The target was the putative 8-oxo-dGTP diphosphatase YtkD from Jeotgalicoccus.

Target sequence: MKTFTDFEGRRVTLENSYVENTKHVLIIPKFNGQFLLTKHKERGVEFPGGKVDEGESLVEGAQRELYEETGGLVGNLHFVGTYTVHDDEETFSKAAFCCNIERLDELKHYYETHGPMLVDDIDDIADDDKSLLLKDDCIVYLYNEVRENGCQ

Starting nanobody (VHH), numbered sequentially: EVQLVESGGGLVEAGGSLRLSCVASGLTSSINALAWFRQVPGQEREFVSHISLSSGSTYYADSVKGRFTISRDNAKNAMYLQMNELKPDDTAVYYCAALPVPLRRSAGIQAVDFWGQGTQVTVSS

Structure prediction before any mutation:
């Protein structure tokens, strides 16, 4: 188990197993050797993710959120860990996955985002364009693990 | 080879009911959802409902929620759409579709890998 501190000073823990009652997903997708991000209309550039719907599995939710926000389609997601944000008001967990995208469609609407962004490295993204989530130490740690070890 | 065959369409009076069937054969492991779409001539196909092949979860477009019910019979490789309280606006060709992921919005038409031939539903006033 690894521990981090987020930008608000909250304690974040990362573990290599699923955590009960996890309702959120995060996806670190690759396409043709690049990392696929989304341009959230309010938060900035970040990895795709969101809350799973009632009755939806974590994998199904990840596939859906990835497609809706970027147009990326994938059949196989690889679990990379669960991170938990410990907040006095609400503790919540996100299941993180990586994947190699099989197909990237251009959609008519990306809803809460301006659509996909492909980068060789997240350091190529201007700091002013990055969301706070993309600067989060735990998320950057997960990104670096995928970048260095691949998504298998 | 994936084949999707719809049946059960027809003419019905407003307020009536119909049950559509889709027999799906040859589904590959890359297909994880079955869905119903509908099309009025001159318009794009519109998402109606889907069912996940892995979890059994269901989802409905707002225009049909509460009136339509999607279900599946694994033993028969069949998907059904029970349509109740039909309105003239429900008049369309209904298509069975096979998708790699269980999408929950109409934006998913591009993700459809296989389409059926369609079955006509006509709701008279």
């Amino acid at each position: 188990m690894k521990t981090f501190t987020d930008f608000e000073g909250r304690r974040v823990t990362l573990e290599n197993s699923y955590v009960e009652n996890t309702k959120h997903v995060l996806i670190i997708p690759k396409f043709n050797g690049q990392f696929l991000l989304t341009k959230h209309k309010e938060r900035g550039v970040e990895f795709p993710g969101g809350k799973v719907d009632e009755g939806e599995s974590l994998v199904e939710g990840a596939q859906r959120e990835l497609y809706e926000e970027t147009g990326g389609l994938v059949g196989n997601l690889h679990f990379v860990g669960t991170y938990t944000v410990h907040d006095d008001e609400e503790t919540f967990s996100k299941a993180a996955f990586c994947c190699n995208i099989e197909r990237l469609d251009e959609l008519k609407h990306y809803y809460e985002t301006h659509g996909p962004m492909l980068v060789d490295d997240i350091d190529d993204i201007a700091d002013d364009d990055k969301s706070l989530l993309l600067k989060d130490d735990c998320i950057v740690y997960l990104y670096n693990e995928v970048r260095e070890n691949g998504c298998q | 080879e994936v084949q999707l065959v719809e049946s059960g369409g027809g003419l019905v009076e407003a307020g009536g009911s119909l049950r559509l069937s889709c027999v799906a054969s040859g589904l590959t492991s890359s297909i994880n959802a079955l869905a119903w779409f509908r099309q009025v001539p001159g318009q794009e196909r519109e998402f109606v409902s889907h069912i996940s092949l892995s979890s059994g979860s269901t989802y409905y477009a707002d225009s049909v929620k509460g009136r339509f019910t999607i279900s599946r019979d694994n033993a028969k490789n069949a998907m059904y759409l029970q349509m109740n309280e039909l309105k003239p606006d429900d008049t369309a060709v209904y298509y069975c579709a096979a998708l790699p992921v269980p999408l929950r919005r109409s934006a998913g038409i591009q993700a459809v890998d296989f389409w059926g031939q369609g079955t006509q539903v006509t709701v008279s006033s």

All structures and effects on binding described here were predicted by computer, and none was measured.

The replacements S55Y and P102N, made together in the starting nanobody, lowered predicted affinity. In the parent (the best design at each stage), S55 of CDR2 formed a hydrogen bond with target E60, and P102 of CDR3 rested against the same glutamate. The variant could not be placed reliably on the target and was discarded. Tyrosine may have held its hydroxyl too far out to replace that of serine, or asparagine may have loosened a loop that proline had stiffened.

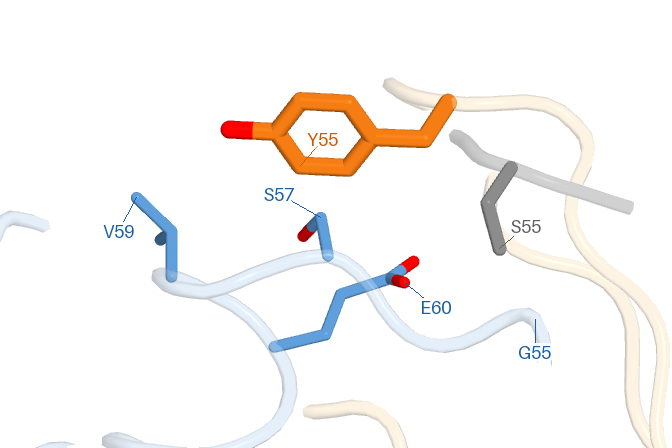
S55Y beside target G55, S57, V59 and E60, with the old side chain in gray, the new one in orange and target residues in blue. Only one of the repeated predictions is pictured each time, with dashes for its possible hydrogen bonds; the text counts only contacts that most of the models share.

Predicted affinity fell with the CDR3 replacement A107P. The parent's alanine lay against target Y111, whereas the proline variant had no dependable binding mode. Proline removes the backbone NH and restricts the backbone angles, either of which could have disturbed the fit beside the tyrosine ring. Alanine was retained.

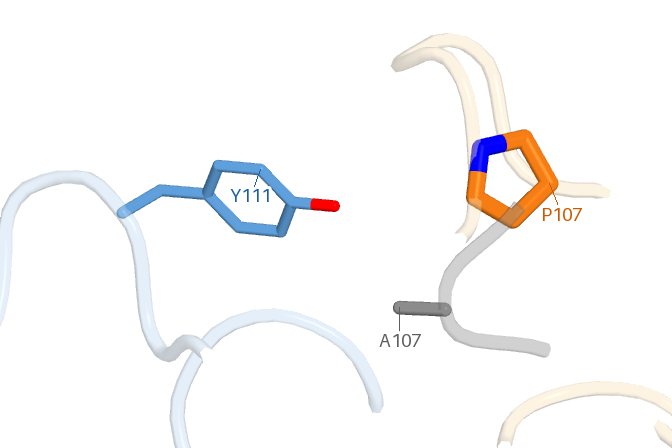
A107P beside target Y111.

V101P, also in CDR3, reduced predicted affinity and was not kept. Binder V101 had made nonpolar contact with target Q63 and L73, but the position of the variant on the target was uncertain. The replacement removed a branched side chain and put a third consecutive proline between binder P100 and P102, which probably changed the shape of the loop.

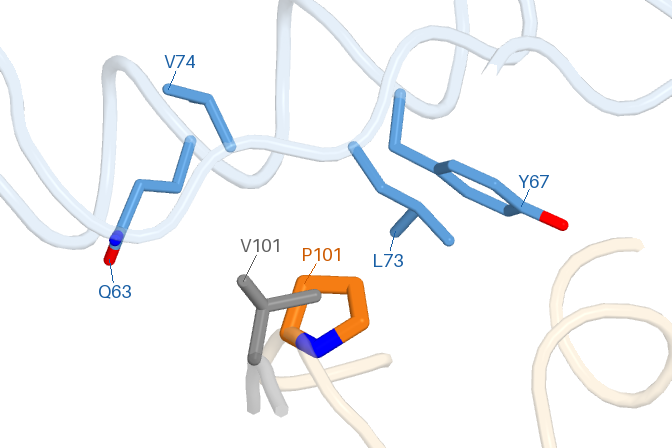
V101P with target Q63, Y67, L73 and V74.

Combining S54M in CDR2 with L103G in CDR3 caused predicted affinity to fall. Binder S54 had only grazed target E60, while binder L103 had sat against the ring of target Y67. No reliable complex emerged, and the parent was unchanged. Glycine offers no side chain to cover an aromatic ring, a plausible cost, although the larger methionine could also have contributed.

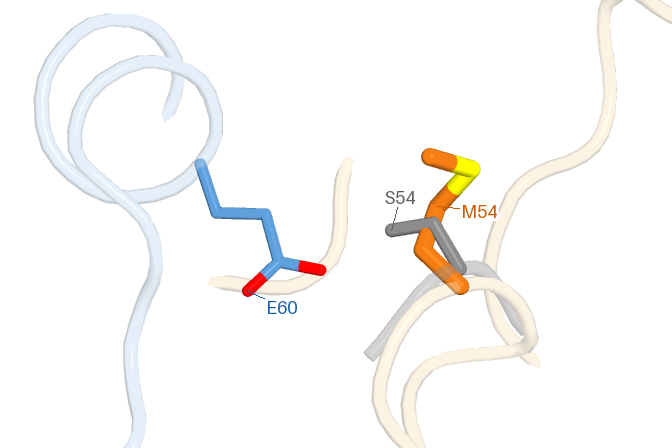
S54M near target E60, with the variant superimposed on the pose of the earlier design.

The variant carrying V101Y and L103S had lower predicted affinity than the parent. It altered both the binder valine that met target Q63 and L73 and the binder leucine that met target Y67, and it did not settle into a convincing pose. Tyrosine may have been too bulky for the first site, and serine too small and polar for the second. Neither was carried forward.

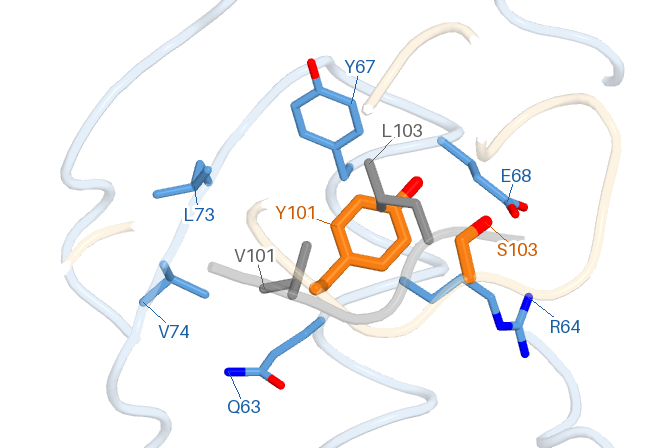
V101Y and L103S with target Q63, R64, Y67, E68, L73 and V74.

With S54Y alone, predicted affinity dropped. The original CDR2 serine made only marginal contact with target E60, so the loss of that contact seemed insufficient to explain why the variant lacked a reliable pose. One inference, consistent with the earlier methionine variant, was that this position had little room for a large side chain. Serine stayed.

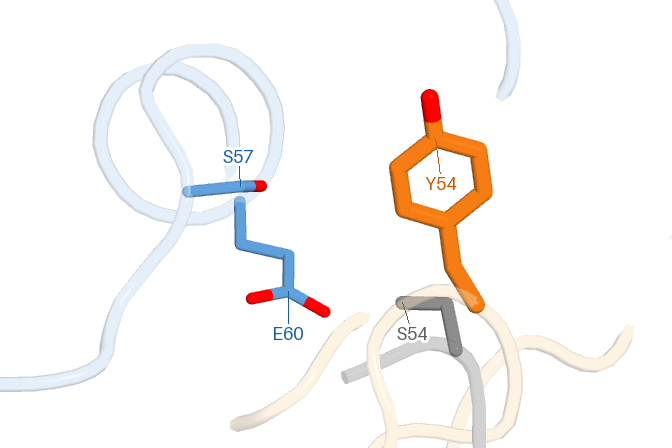
S54Y near target S57 and E60.

A111M in CDR3 lowered predicted affinity. Binder A111 had touched target Y67 with its methyl group, and no trustworthy arrangement was obtained with methionine in its place. Although both residues are nonpolar, the longer side chain may have crowded the tyrosine or the neighboring part of the loop. The variant was set aside.

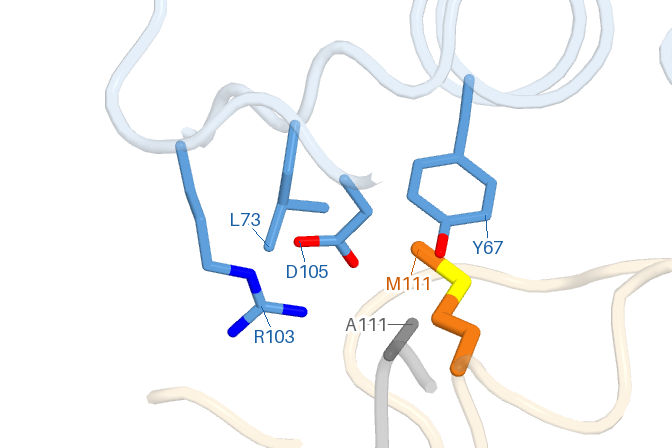
A111M with target Y67, L73, R103 and D105.

A fall in predicted affinity followed the paired CDR3 replacements P100G and L103S. In the parent, P100 leaned on target L73 and L103 on target Y67; the variant's contacts could not be assigned with confidence. Both changes removed nonpolar surface, and glycine probably made the loop more flexible as well. The pair was rejected. Every variant that shortened binder L103 had fared worse, but each also carried another replacement, so the leucine's own contribution remained unresolved.

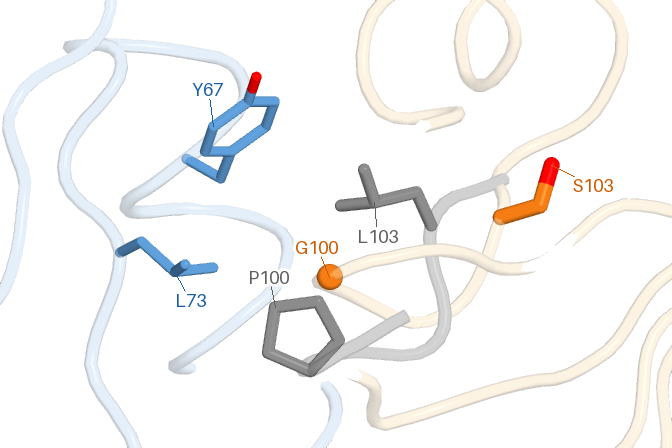
L103S and P100G with target Y67 and L73.

R104N and R105W together reduced predicted affinity. Binder R104 had formed salt bridges with target D53 and E56 and lay against both, as well as against the like-charged target R64. Binder R105 had paired with target E68 and contacted target Y111. The variant had no well-defined pose, plausibly because neutral asparagine and tryptophan could not replace the charge pairing between CDR3 and these acidic residues. Both arginines were kept.

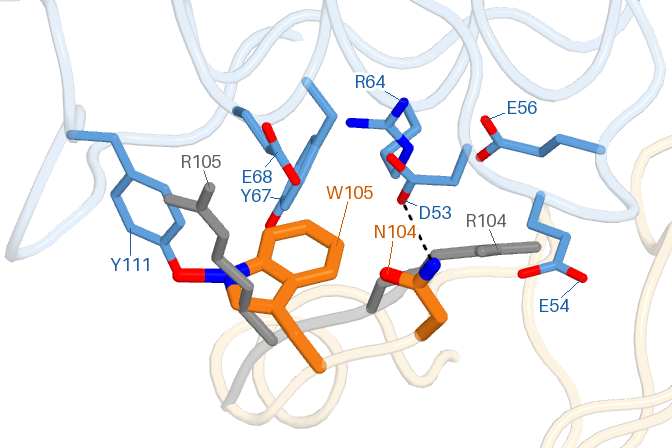
R104N and R105W with target D53, E54, E56, R64, Y67, E68 and Y111.

Predicted affinity declined when S54Y was combined with A107Y. These replacements put aromatic rings where binder S54 had brushed target E60 and binder A107 had met target Y111, and the resulting complex was too uncertain to interpret. Because S54Y had already been unfavorable alone, the result said little about A107Y, though a tyrosine might have been hard to fit in an alanine's space. The parent remained the starting design.

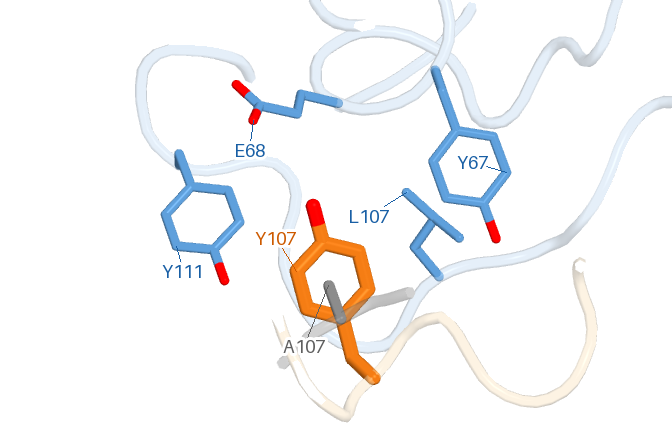
A107Y with target Y67, E68, L107 and Y111.

With S55T and V101I, predicted affinity rose sharply. Binder T55 preserved the hydrogen bond to target E60 and added close packing against it, while binder I101 occupied the valine's site on target Q63 and L73. Further along CDR3, S106 gained a hydrogen bond to target Y111, and A107 gained both a backbone hydrogen bond to that residue and contact with target Y67. Binder R104 no longer lay against target D53, although their salt bridge persisted. Each replacement added a single carbon while preserving the original chemistry, which may have tightened the fit where the larger tyrosines had not. Their separate contributions were unknown, and the double variant became the parent.

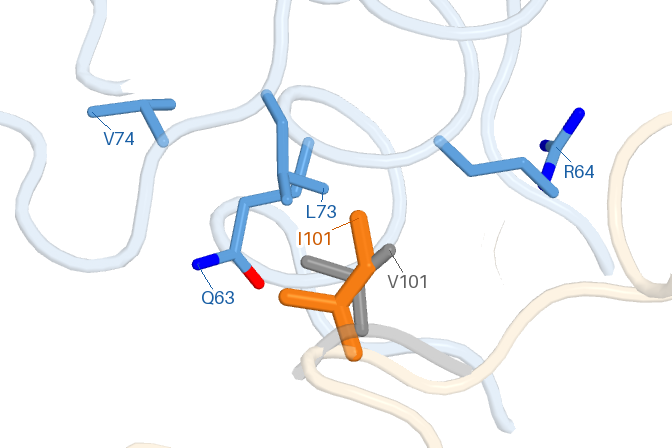
V101I with target Q63, R64, L73 and V74.

Adding S106E and D113L in CDR3 raised predicted affinity. Binder E106 gave up the serine's hydrogen bond to target Y111 and made only glancing contact with target H109 and Y111. Binder D113, which had formed a salt bridge with target R103 in the starting design, scarcely reached it in the current parent, and L113 was similarly peripheral. Removing that charge may therefore have cost little, but the contacts did not explain the gain. Both replacements were carried forward.

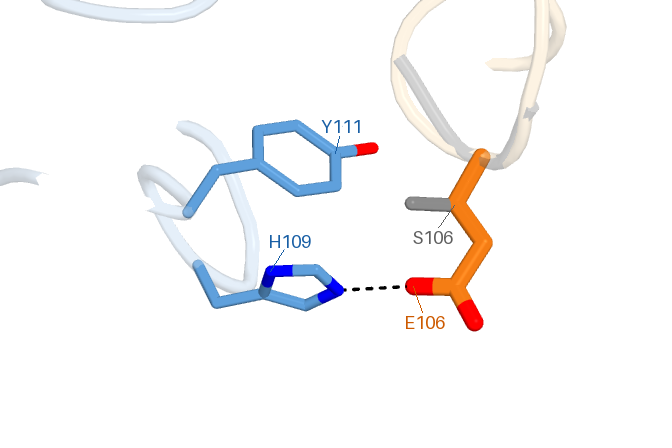
S106E near target H109 and Y111.

The CDR2 replacements T55F and S57Q produced a large fall in predicted affinity. In the parent, binder T55 and S57 each formed a hydrogen bond with target E60. Binder F55 lay against target S57 and E60 but had no hydroxyl to donate, and binder Q57 only skimmed target G55, E56, S57 and E60. The loss of these hydrogen bonds was the likely cause, suggesting that aromatic contact was a poor substitute for short hydroxyl side chains around the carboxylate. The variant was dropped.

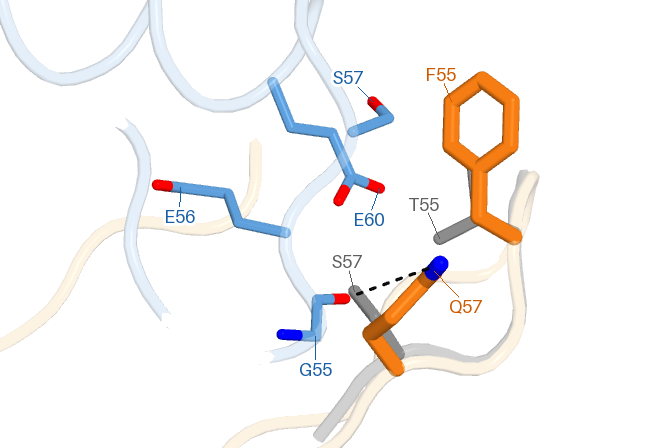
T55F and S57Q with target G55, E56, S57 and E60.

G108A increased predicted affinity. Neither glycine nor alanine at this CDR3 position made persistent contact with the target, and elsewhere binder A111 lost its contact with target Y67. The interface thus offered no direct explanation. Alanine allows fewer backbone conformations than glycine and may have steadied the loop in its bound shape. This variant became the new parent.

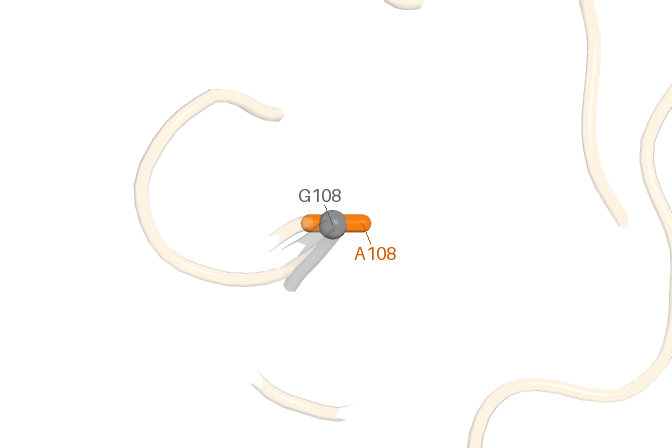
G108A, with no target residue near enough to be drawn.

Predicted affinity fell on reversing a CDR3 charge with R104E. The arginine had formed salt bridges with target D53 and E56 while tolerating the nearby positive charge of target R64. Glutamate kept the contact with R64 and formed a salt bridge to it, but now sat close to the negative charges of target D53, E56 and E68. Binder A111 also regained contact with target Y67. The mostly acidic surroundings apparently outweighed these gains, in line with the earlier variant that had neutralized this position. Arginine was retained.

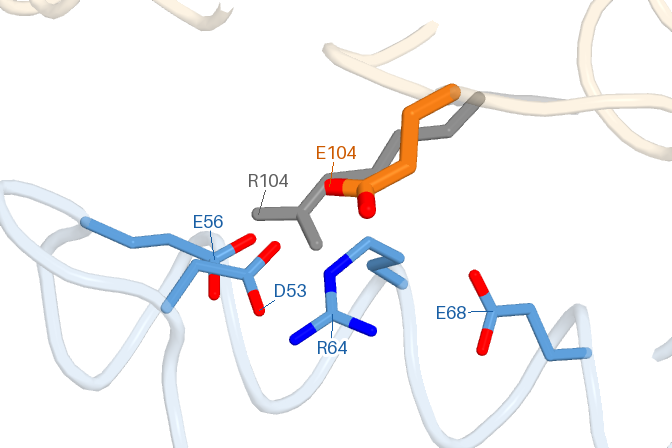
R104E with target D53, E56, R64 and E68.

The CDR3 pair I101P and E106D lowered predicted affinity steeply. In the parent, I101 lay against target Q63 and L73, and E106 had come to rest on target H109. The variant could not be positioned reliably and was not adopted. Proline at binder position 101 had already been unfavorable alone, making it a likely contributor; whether the shorter aspartate added to the loss could not be determined.

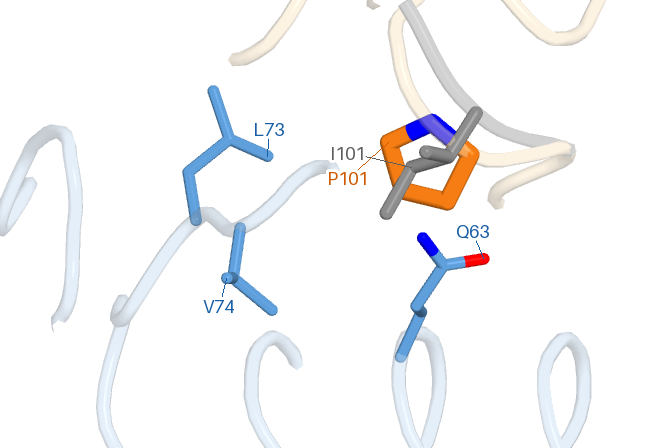
I101P with target Q63, L73 and V74.

The best design overall carried S55T, V101I, S106E, G108A and D113L. Its predicted affinity was far higher than that of the starting nanobody, and its interface was modelled with confidence.

Final sequence: EVQLVESGGGLVEAGGSLRLSCVASGLTSSINALAWFRQVPGQEREFVSHISLSTGSTYYADSVKGRFTISRDNAKNAMYLQMNELKPDDTAVYYCAALPIPLRREAAIQAVLFWGQGTQVTVSS

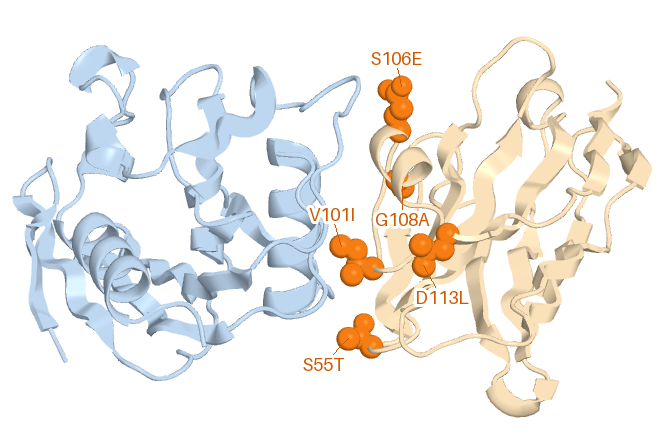
The final complex, with the target in pale blue, the binder in pale orange and the side chains that differ from the starting design as orange spheres.

Taken together, the predictions favored a binder that surrounded target E60 with short hydroxyl side chains, supplied by S52, T55 and S57 of CDR2, with binder P102 alongside. They favored compact nonpolar residues in CDR3: P100 and a branched aliphatic I101 over target L73 and Q63, L103 against target Y67, and a small A107 meeting target Y67 and Y111. The acidic surface was best matched by positive charge, with binder R104 reaching target D53 and E56 and binder R105 reaching target E68. Around this core, framework E44 paired with target K108, binder E106 lay on target H109, and binder Q110 contacted target L107 and hydrogen-bonded to the backbone of target E106. Alanine was preferred to glycine at binder position 108 despite making no lasting contact.

Among binder replacements tested alone, the predictions disfavored proline at 101 or 107, tyrosine at 54, methionine at 111 and glutamate at 104. Less directly, the paired replacements argued against aromatic residues at 55 or 101, shortening L103 and removing both arginines. Small changes that preserved the existing hydrogen bonds to target E60 and the nonpolar and charged contacts of CDR3 fared better than large changes in size or chemistry at those sites.